# A minibinder against an Erythrobacter short chain dehydrogenase-like protein

A tyrosine, with its broad ring and hydrogen-bonding hydroxyl, projects from a helix at this binding site, near a loop and a short strand. The target is a short chain dehydrogenase-like proteobacteria domain-containing protein from Erythrobacter, possibly one domain of it.

Target sequence: MTLAQYHVSDLPEGPLQASAVFFAGHLDAVREAMGKGDLVIVLPPAGPDHTDWRQSLARDLARDAAPTRVNVIGAGDETQCRALIGYLAGAKGVTGHYAQTHD

Starting 84-residue minibinder: MEFFKGVKFSEEELFKLFSFYSAFLDKLMKKIEKAVNEGNEEEMEKIKKIHNFAHKIFSEIADENLSEEEILYYEKKYIPSLDD

The predicted pose of the binder on its target:
């Protein structure tokens, strides 16, 4: 079973600007996608200064979507990102997590 | 598999089980993240098998003891489990 994916290709480098852009530009589409089933949100790679807003995003979306699963990935390496998405597809009960693949 | 058919747990026991399972899933998620980043496919498959078995057991306990609405309540309460 494949897991639906919502990819965000570009976000500003600063965490405040990135979160603002995400909520202004992507939140409505993400909420619509969550209405169709389990979802993973794939964000660009980011440093540790983005972790707080990305973790909070995953938690709040998962609470809103339950029992639908919602998780967030910071995608460094494409192959590792696909492997992590493959795990999440079969990981019943795993929701509200933010994980990163590394370069 | 019906390990817990007809087995009832108290409200306190169910709360502890949900807490433990939530923390268990968090630990598995950290382990899978590490395995993926290391390219360790063998460890990834081991983690998948552990998860599938644990989920089957927990789901059986939840279904035997809780209504669909009660299960949703507990799921929302423990999303996400406490990290750190």

All structures and outcomes here are computed predictions, so real binding may differ. Each variant is compared with the parent, the best design so far. Substitutions are always in the binder.

## 1. p.Leu25Tyr

Leu25, in binder helix 1, rests against target Gly93. With tyrosine, predicted binding is essentially unchanged, and the parent stays. The ring meets the same glycine, so its extra bulk appears to add little.

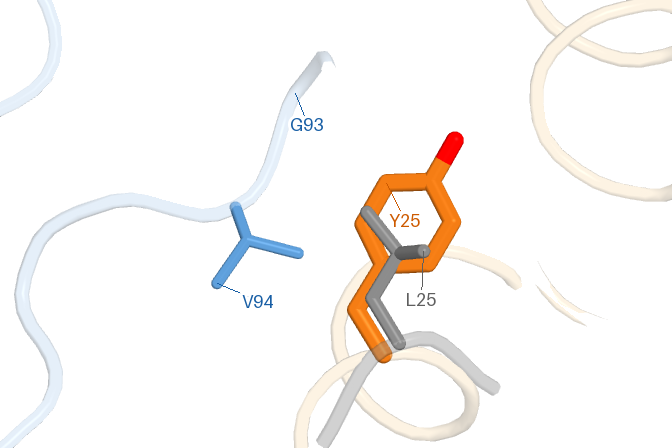
Substitution p.Leu25Tyr beside target Gly93 and Val94, with the old side chain gray, the new one orange and target residues blue. Here and below, any dashes link polar atoms that lie close in one sampled model; the text goes by what most predictions agree on, which may be fewer bonds.

## 2. p.Lys48Phe/p.His51Lys

In helix 2, Lys48 lies against target Tyr87, while His51 touches Ala91 and hydrogen-bonds to Tyr87 and the Lys92 backbone. The variant ranks lower. The binder shifts, bringing Phe48 against target Gly86 and Tyr87 and leaving Lys51 touching only Tyr87. A looser hold on the Lys92 loop may be responsible.

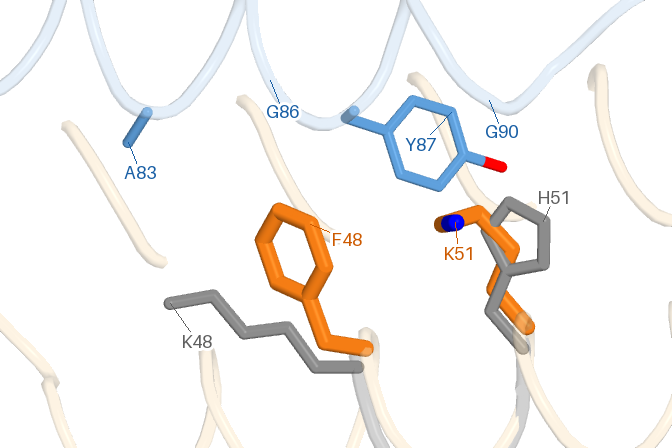
Substitutions p.Lys48Phe/p.His51Lys near target Ala83, Gly86, Tyr87 and Gly90, with the parent laid onto the variant's pose.

## 3. p.Glu33Phe

Glu33, in helix 1, contacts target Ala99 and hydrogen-bonds to the Gln100 backbone. Predicted affinity falls. Phenylalanine reaches target Leu84, Tyr98 and Ala99, but the bond disappears, as do those from binder Asp26 to His97 and binder Asn37 to Gln100. The bulky ring probably disturbs its polar neighbors.

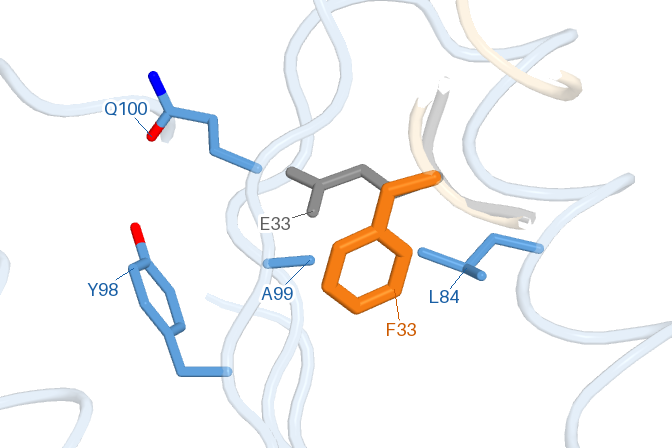
Substitution p.Glu33Phe with target Leu84, Tyr98, Ala99 and Gln100.

## 4. p.Ile32Leu

Ile32, in helix 1, leans on target Tyr87. Its isomer gives a poorer predicted binder. Leucine keeps Tyr87 and adds Leu84, while binder Asp26 loses its bond to target His97. Side-chain shape may matter, but the contacts offer no clear explanation.

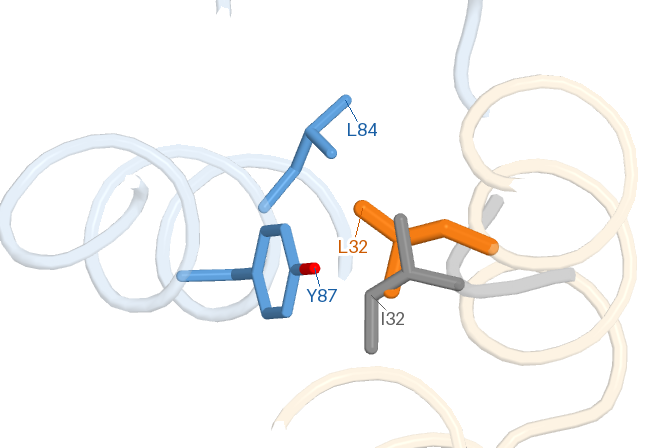
Substitution p.Ile32Leu beside target Leu84 and Tyr87.

## 5. p.Leu28Ile/p.Glu33Pro/p.Asn52Leu

Leu28 in helix 1 grazes target Tyr87, Asn52 in helix 2 grazes Gly90, and Glu33 engages Ala99 and Gln100. The variant ranks about level and is not kept. Ile28 settles against Tyr87, Pro33 retains only Ala99, and Leu52 stays marginal. Binder Ile47 and Lys48 leave Tyr87, so gains and losses may cancel.

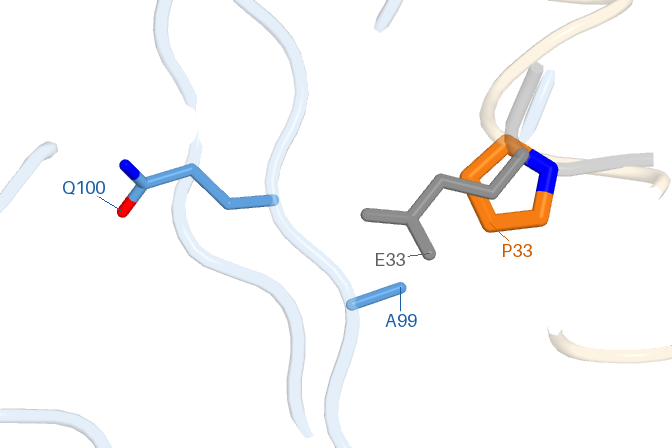
Substitution p.Glu33Pro beside target Ala99 and Gln100.

## 6. p.Asn52Arg

Asn52 only brushes target Gly90. Arginine leaves predicted binding about the same, and the starting design remains the parent. The longer side chain finds no lasting partner, which suggests that little is gained or given up.

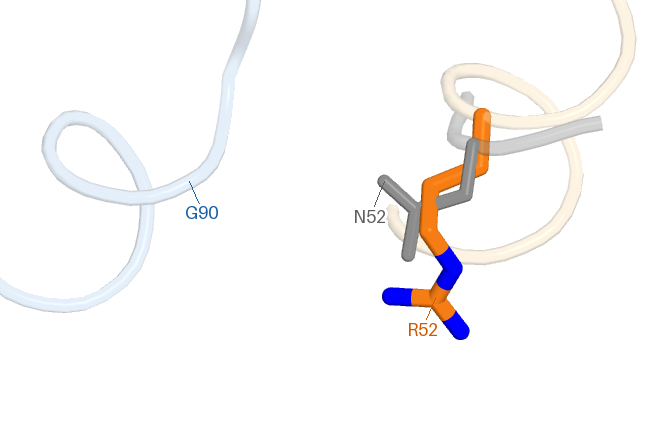
Substitution p.Asn52Arg near target Gly90.

## 7. p.Leu25Thr/p.Lys48Phe/p.His51Lys

Leu25 contacts target Gly93, Lys48 contacts Tyr87, and His51 links Tyr87 with Ala91 and Lys92. Predicted binding is improved, and all three substitutions are carried forward.

Phe48 covers target Tyr87, Gly90 and Ala91, while Lys51 bonds to the Lys92 backbone and touches Val94. Binder Asn52 gains hydrogen bonds to the Gly90 and Lys92 backbones. Thr25 hardly reaches target His97, yet it alone separates this design from variant 2. Its smaller size may let helix 2 settle against the loop.

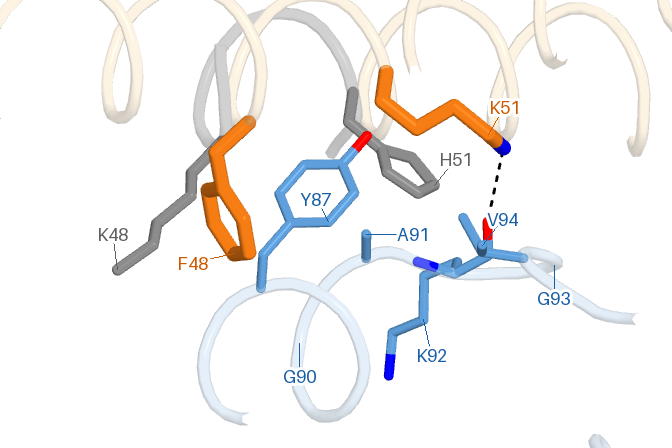
Substitutions p.Lys48Phe/p.His51Lys with target Tyr87 and Gly90 through Val94.

## 8. p.Glu33Asp/p.Ile79Val

Glu33 engages target Ala99 and Gln100, and Ile79, in the binder's terminal loop, contacts Ala62, Arg63 and Thr95. Shortening both brings a large predicted loss. The binder cannot be placed reliably, so its new contacts are unknown and neither substitution can be singled out.

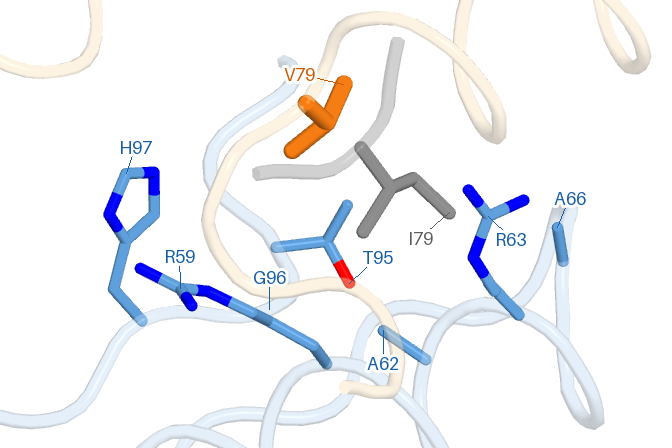
Substitution p.Ile79Val, laid onto the parent's pose, near target Arg59, Ala62, Arg63 and Thr95.

## 9. p.Asp26Glu/p.Phe48Tyr/p.Ile79Val

Asp26, in helix 1, skims target His97. Phe48 covers Tyr87, Gly90 and Ala91, and Ile79 meets Ala62, Arg63 and Thr95. This combination ranks lower. Glu26 gains a salt bridge to target Arg59, but Tyr48 loses Ala91 and Val79 has no stable contact. The lost packing may outweigh the new charge pair.

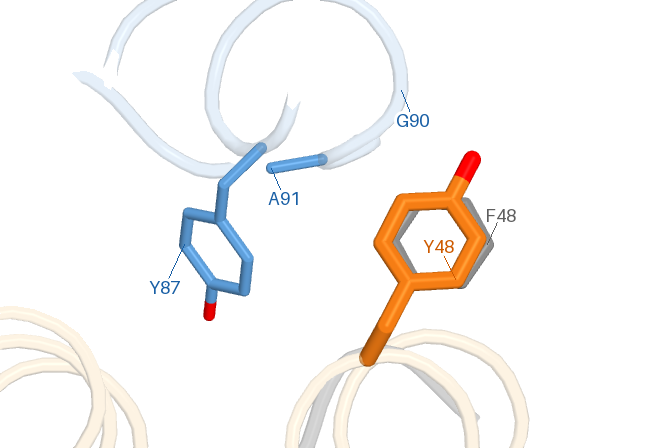
Substitution p.Phe48Tyr with target Tyr87, Gly90 and Ala91.

## 10. p.Ile79Thr

Ile79, lying among target Ala62, Arg63 and Thr95, now changes alone. Predicted binding is reduced. Threonine keeps only Thr95. Together with the valine variants, this suggests that spanning the target's helix and loop takes a longer hydrophobic side chain.

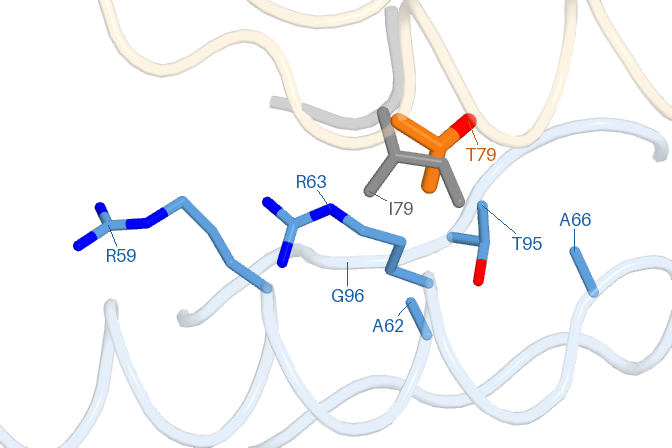
Substitution p.Ile79Thr near target Arg59, Ala62, Arg63 and Thr95.

## 11. p.Phe48Leu/p.Pro80Ile

Phe48 lies over target Tyr87, Gly90 and Ala91, while Pro80, in the terminal loop, scarcely reaches Arg59. Predicted affinity rises sharply, making this the new parent. Leu48 keeps the same partners, and Ile80 only grazes target Gly93 and Thr95. Binder Ser81, however, now touches Arg69 and forms a backbone-to-backbone hydrogen bond with Gly93. Removing proline's rigid ring may let the loop rearrange.

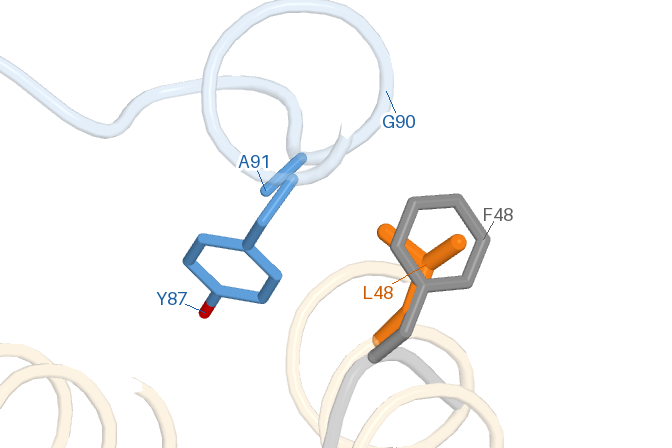
Substitution p.Phe48Leu with target Tyr87, Gly90 and Ala91.

## 12. p.Ile47Arg/p.Asp84Thr

Ile47, in helix 2, sits against target Tyr87, and the terminal Asp84 brushes Lys92. Predicted binding is effectively unchanged, so the parent stays. Arg47 makes only glancing contact with Tyr87, and Thr84 has no steady partner. Both positions seem peripheral.

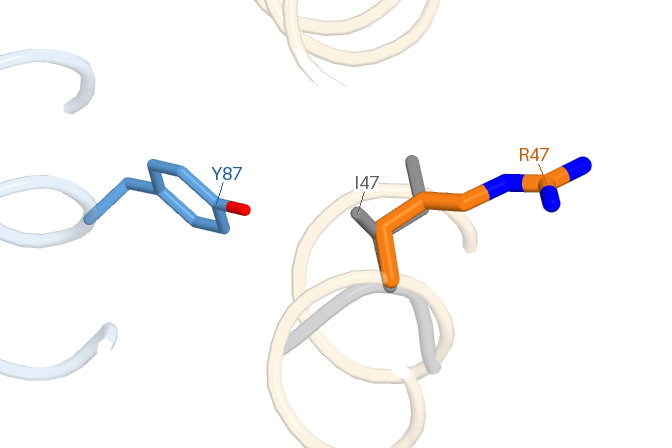
Substitution p.Ile47Arg beside target Tyr87.

## 13. p.Leu48Phe

Leu48 contacts target Tyr87, Gly90 and Ala91. Restoring phenylalanine yields a predicted gain and a new parent. The partners are the same, but a flat ring probably fits them more closely. This design differs from variant 7 only by p.Pro80Ile, so that substitution earns the credit for variant 11.

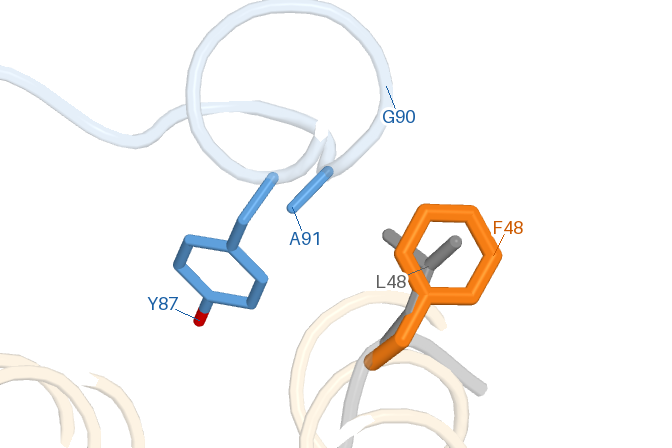
Substitution p.Leu48Phe with target Tyr87, Gly90 and Ala91.

## 14. p.Asn52Trp

In this parent, Asn52 hydrogen-bonds to the target's Lys92 backbone. Tryptophan makes a poorer predicted binder. The large ring finds no stable contact, and the missing bond is the likely cost. Variants 5 and 6 tolerate replacement here, but their parent has no such bond to lose.

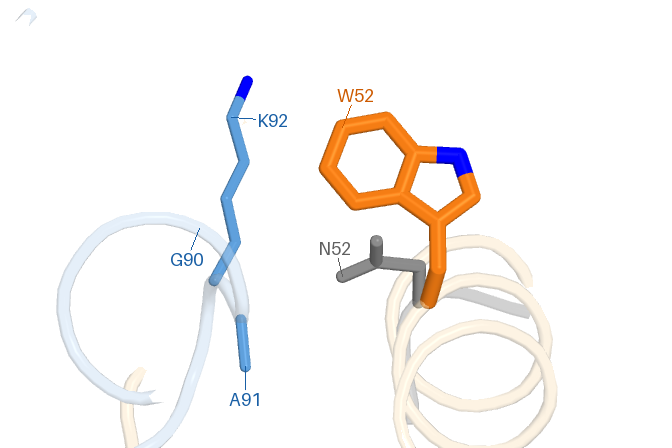
Substitution p.Asn52Trp near target Gly90, Ala91 and Lys92.

## 15. p.Phe48Lys/p.Asn52Gln/p.Ser81Asn

Phe48 covers target Tyr87, Gly90 and Ala91, Asn52 bonds to Lys92, and the loop's Ser81 touches Arg69, Gly93 and Thr95. Predicted affinity falls steeply. Asn81 bonds to the backbones of target Pro67 and Gly93, but Lys48 retains only Tyr87 and Gln52 merely skims Gly90. The losses on helix 2 plausibly dominate, though no substitution is isolated.

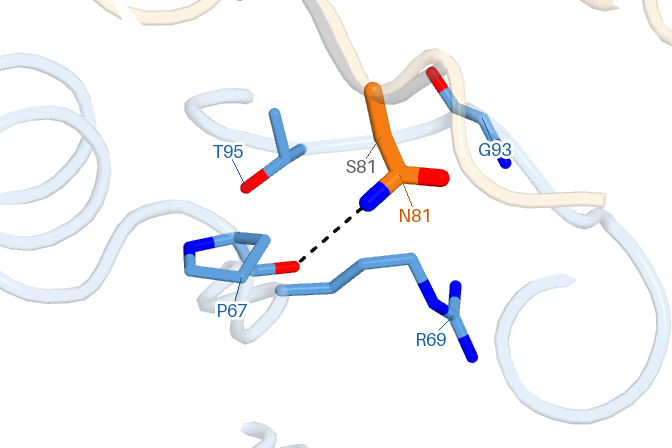
Substitution p.Ser81Asn with target Pro67, Arg69, Gly93 and Thr95.

## 16. p.Val36Phe

Val36, in helix 1, nestles among target Gln80, Ala83 and Leu84. The variant ranks far lower. Phenylalanine adds target Tyr87 and Thr101, but binder Met29 loses Leu88, Ile32 loses Tyr87, and the Asn37 backbone loses its bond to Gln80. The ring probably wedges the helix out of position.

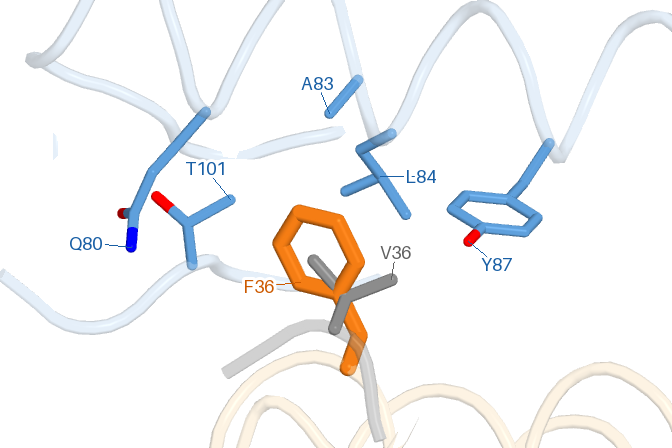
Substitution p.Val36Phe among target Gln80, Ala83, Leu84, Tyr87 and Thr101.

## 17. p.Asp26Ala/p.Glu33Gln

Asp26 lightly touches target His97, while Glu33 contacts Ala99 and bonds to the Gln100 backbone. Predicted binding is greatly reduced. No dependable placement of the binder emerges, so contacts cannot explain the result. Removing both negative charges may matter, but their separate effects are unknown.

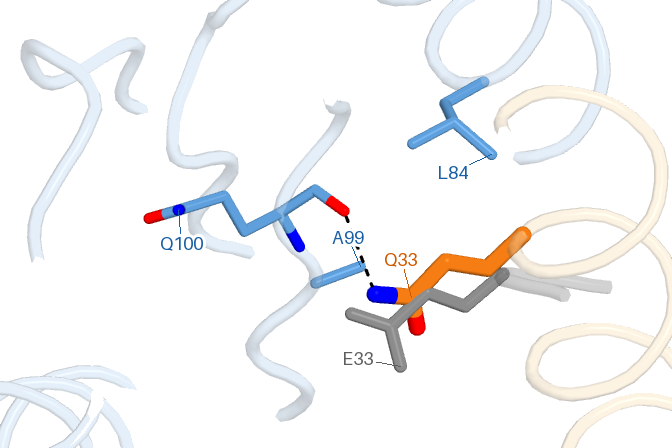
Substitution p.Glu33Gln near target Leu84, Ala99 and Gln100.

## What this target wants from a binder

The best design is variant 13, which carries p.Leu25Thr/p.Lys48Phe/p.His51Lys/p.Pro80Ile. It is a far better predicted binder than the start, with a confidently modelled interface.

Final sequence: MEFFKGVKFSEEELFKLFSFYSAFTDKLMKKIEKAVNEGNEEEMEKIFKIKNFAHKIFSEIADENLSEEEILYYEKKYIISLDD

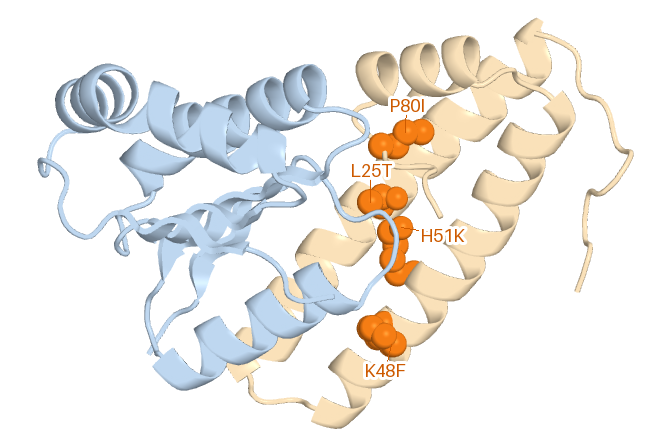
The final complex, with the target pale blue, the binder pale orange and side chains that differ from the start as orange spheres.

On binder helix 1, the predictions favor closely fitting aliphatic residues: Ile32 against target Tyr87, and a small Val36 against Gln80, Ala83 and Leu84. Binder Met29 adds packing, while Glu33 and Asn37 hydrogen-bond to the target backbone around Gln100.

On helix 2, they favor phenylalanine at 48 over target Tyr87, Gly90 and Ala91, with polar Lys51 and Asn52 bonding to the Lys92 backbone. That arrangement appears with the smaller threonine at 25. In the terminal loop, they favor hydrophobic Ile79 near target Arg63, and isoleucine over proline at 80, with Ser81 reaching target Arg69.

The predictions argue against bulky rings at 33, 36 and 52, leucine at 32, and shorter side chains at 79. Combinations that put lysine back at 48, or aspartate or glutamine at 33, also fare poorly. Added contacts do not appear to help when they displace the neighbors that already hold the target.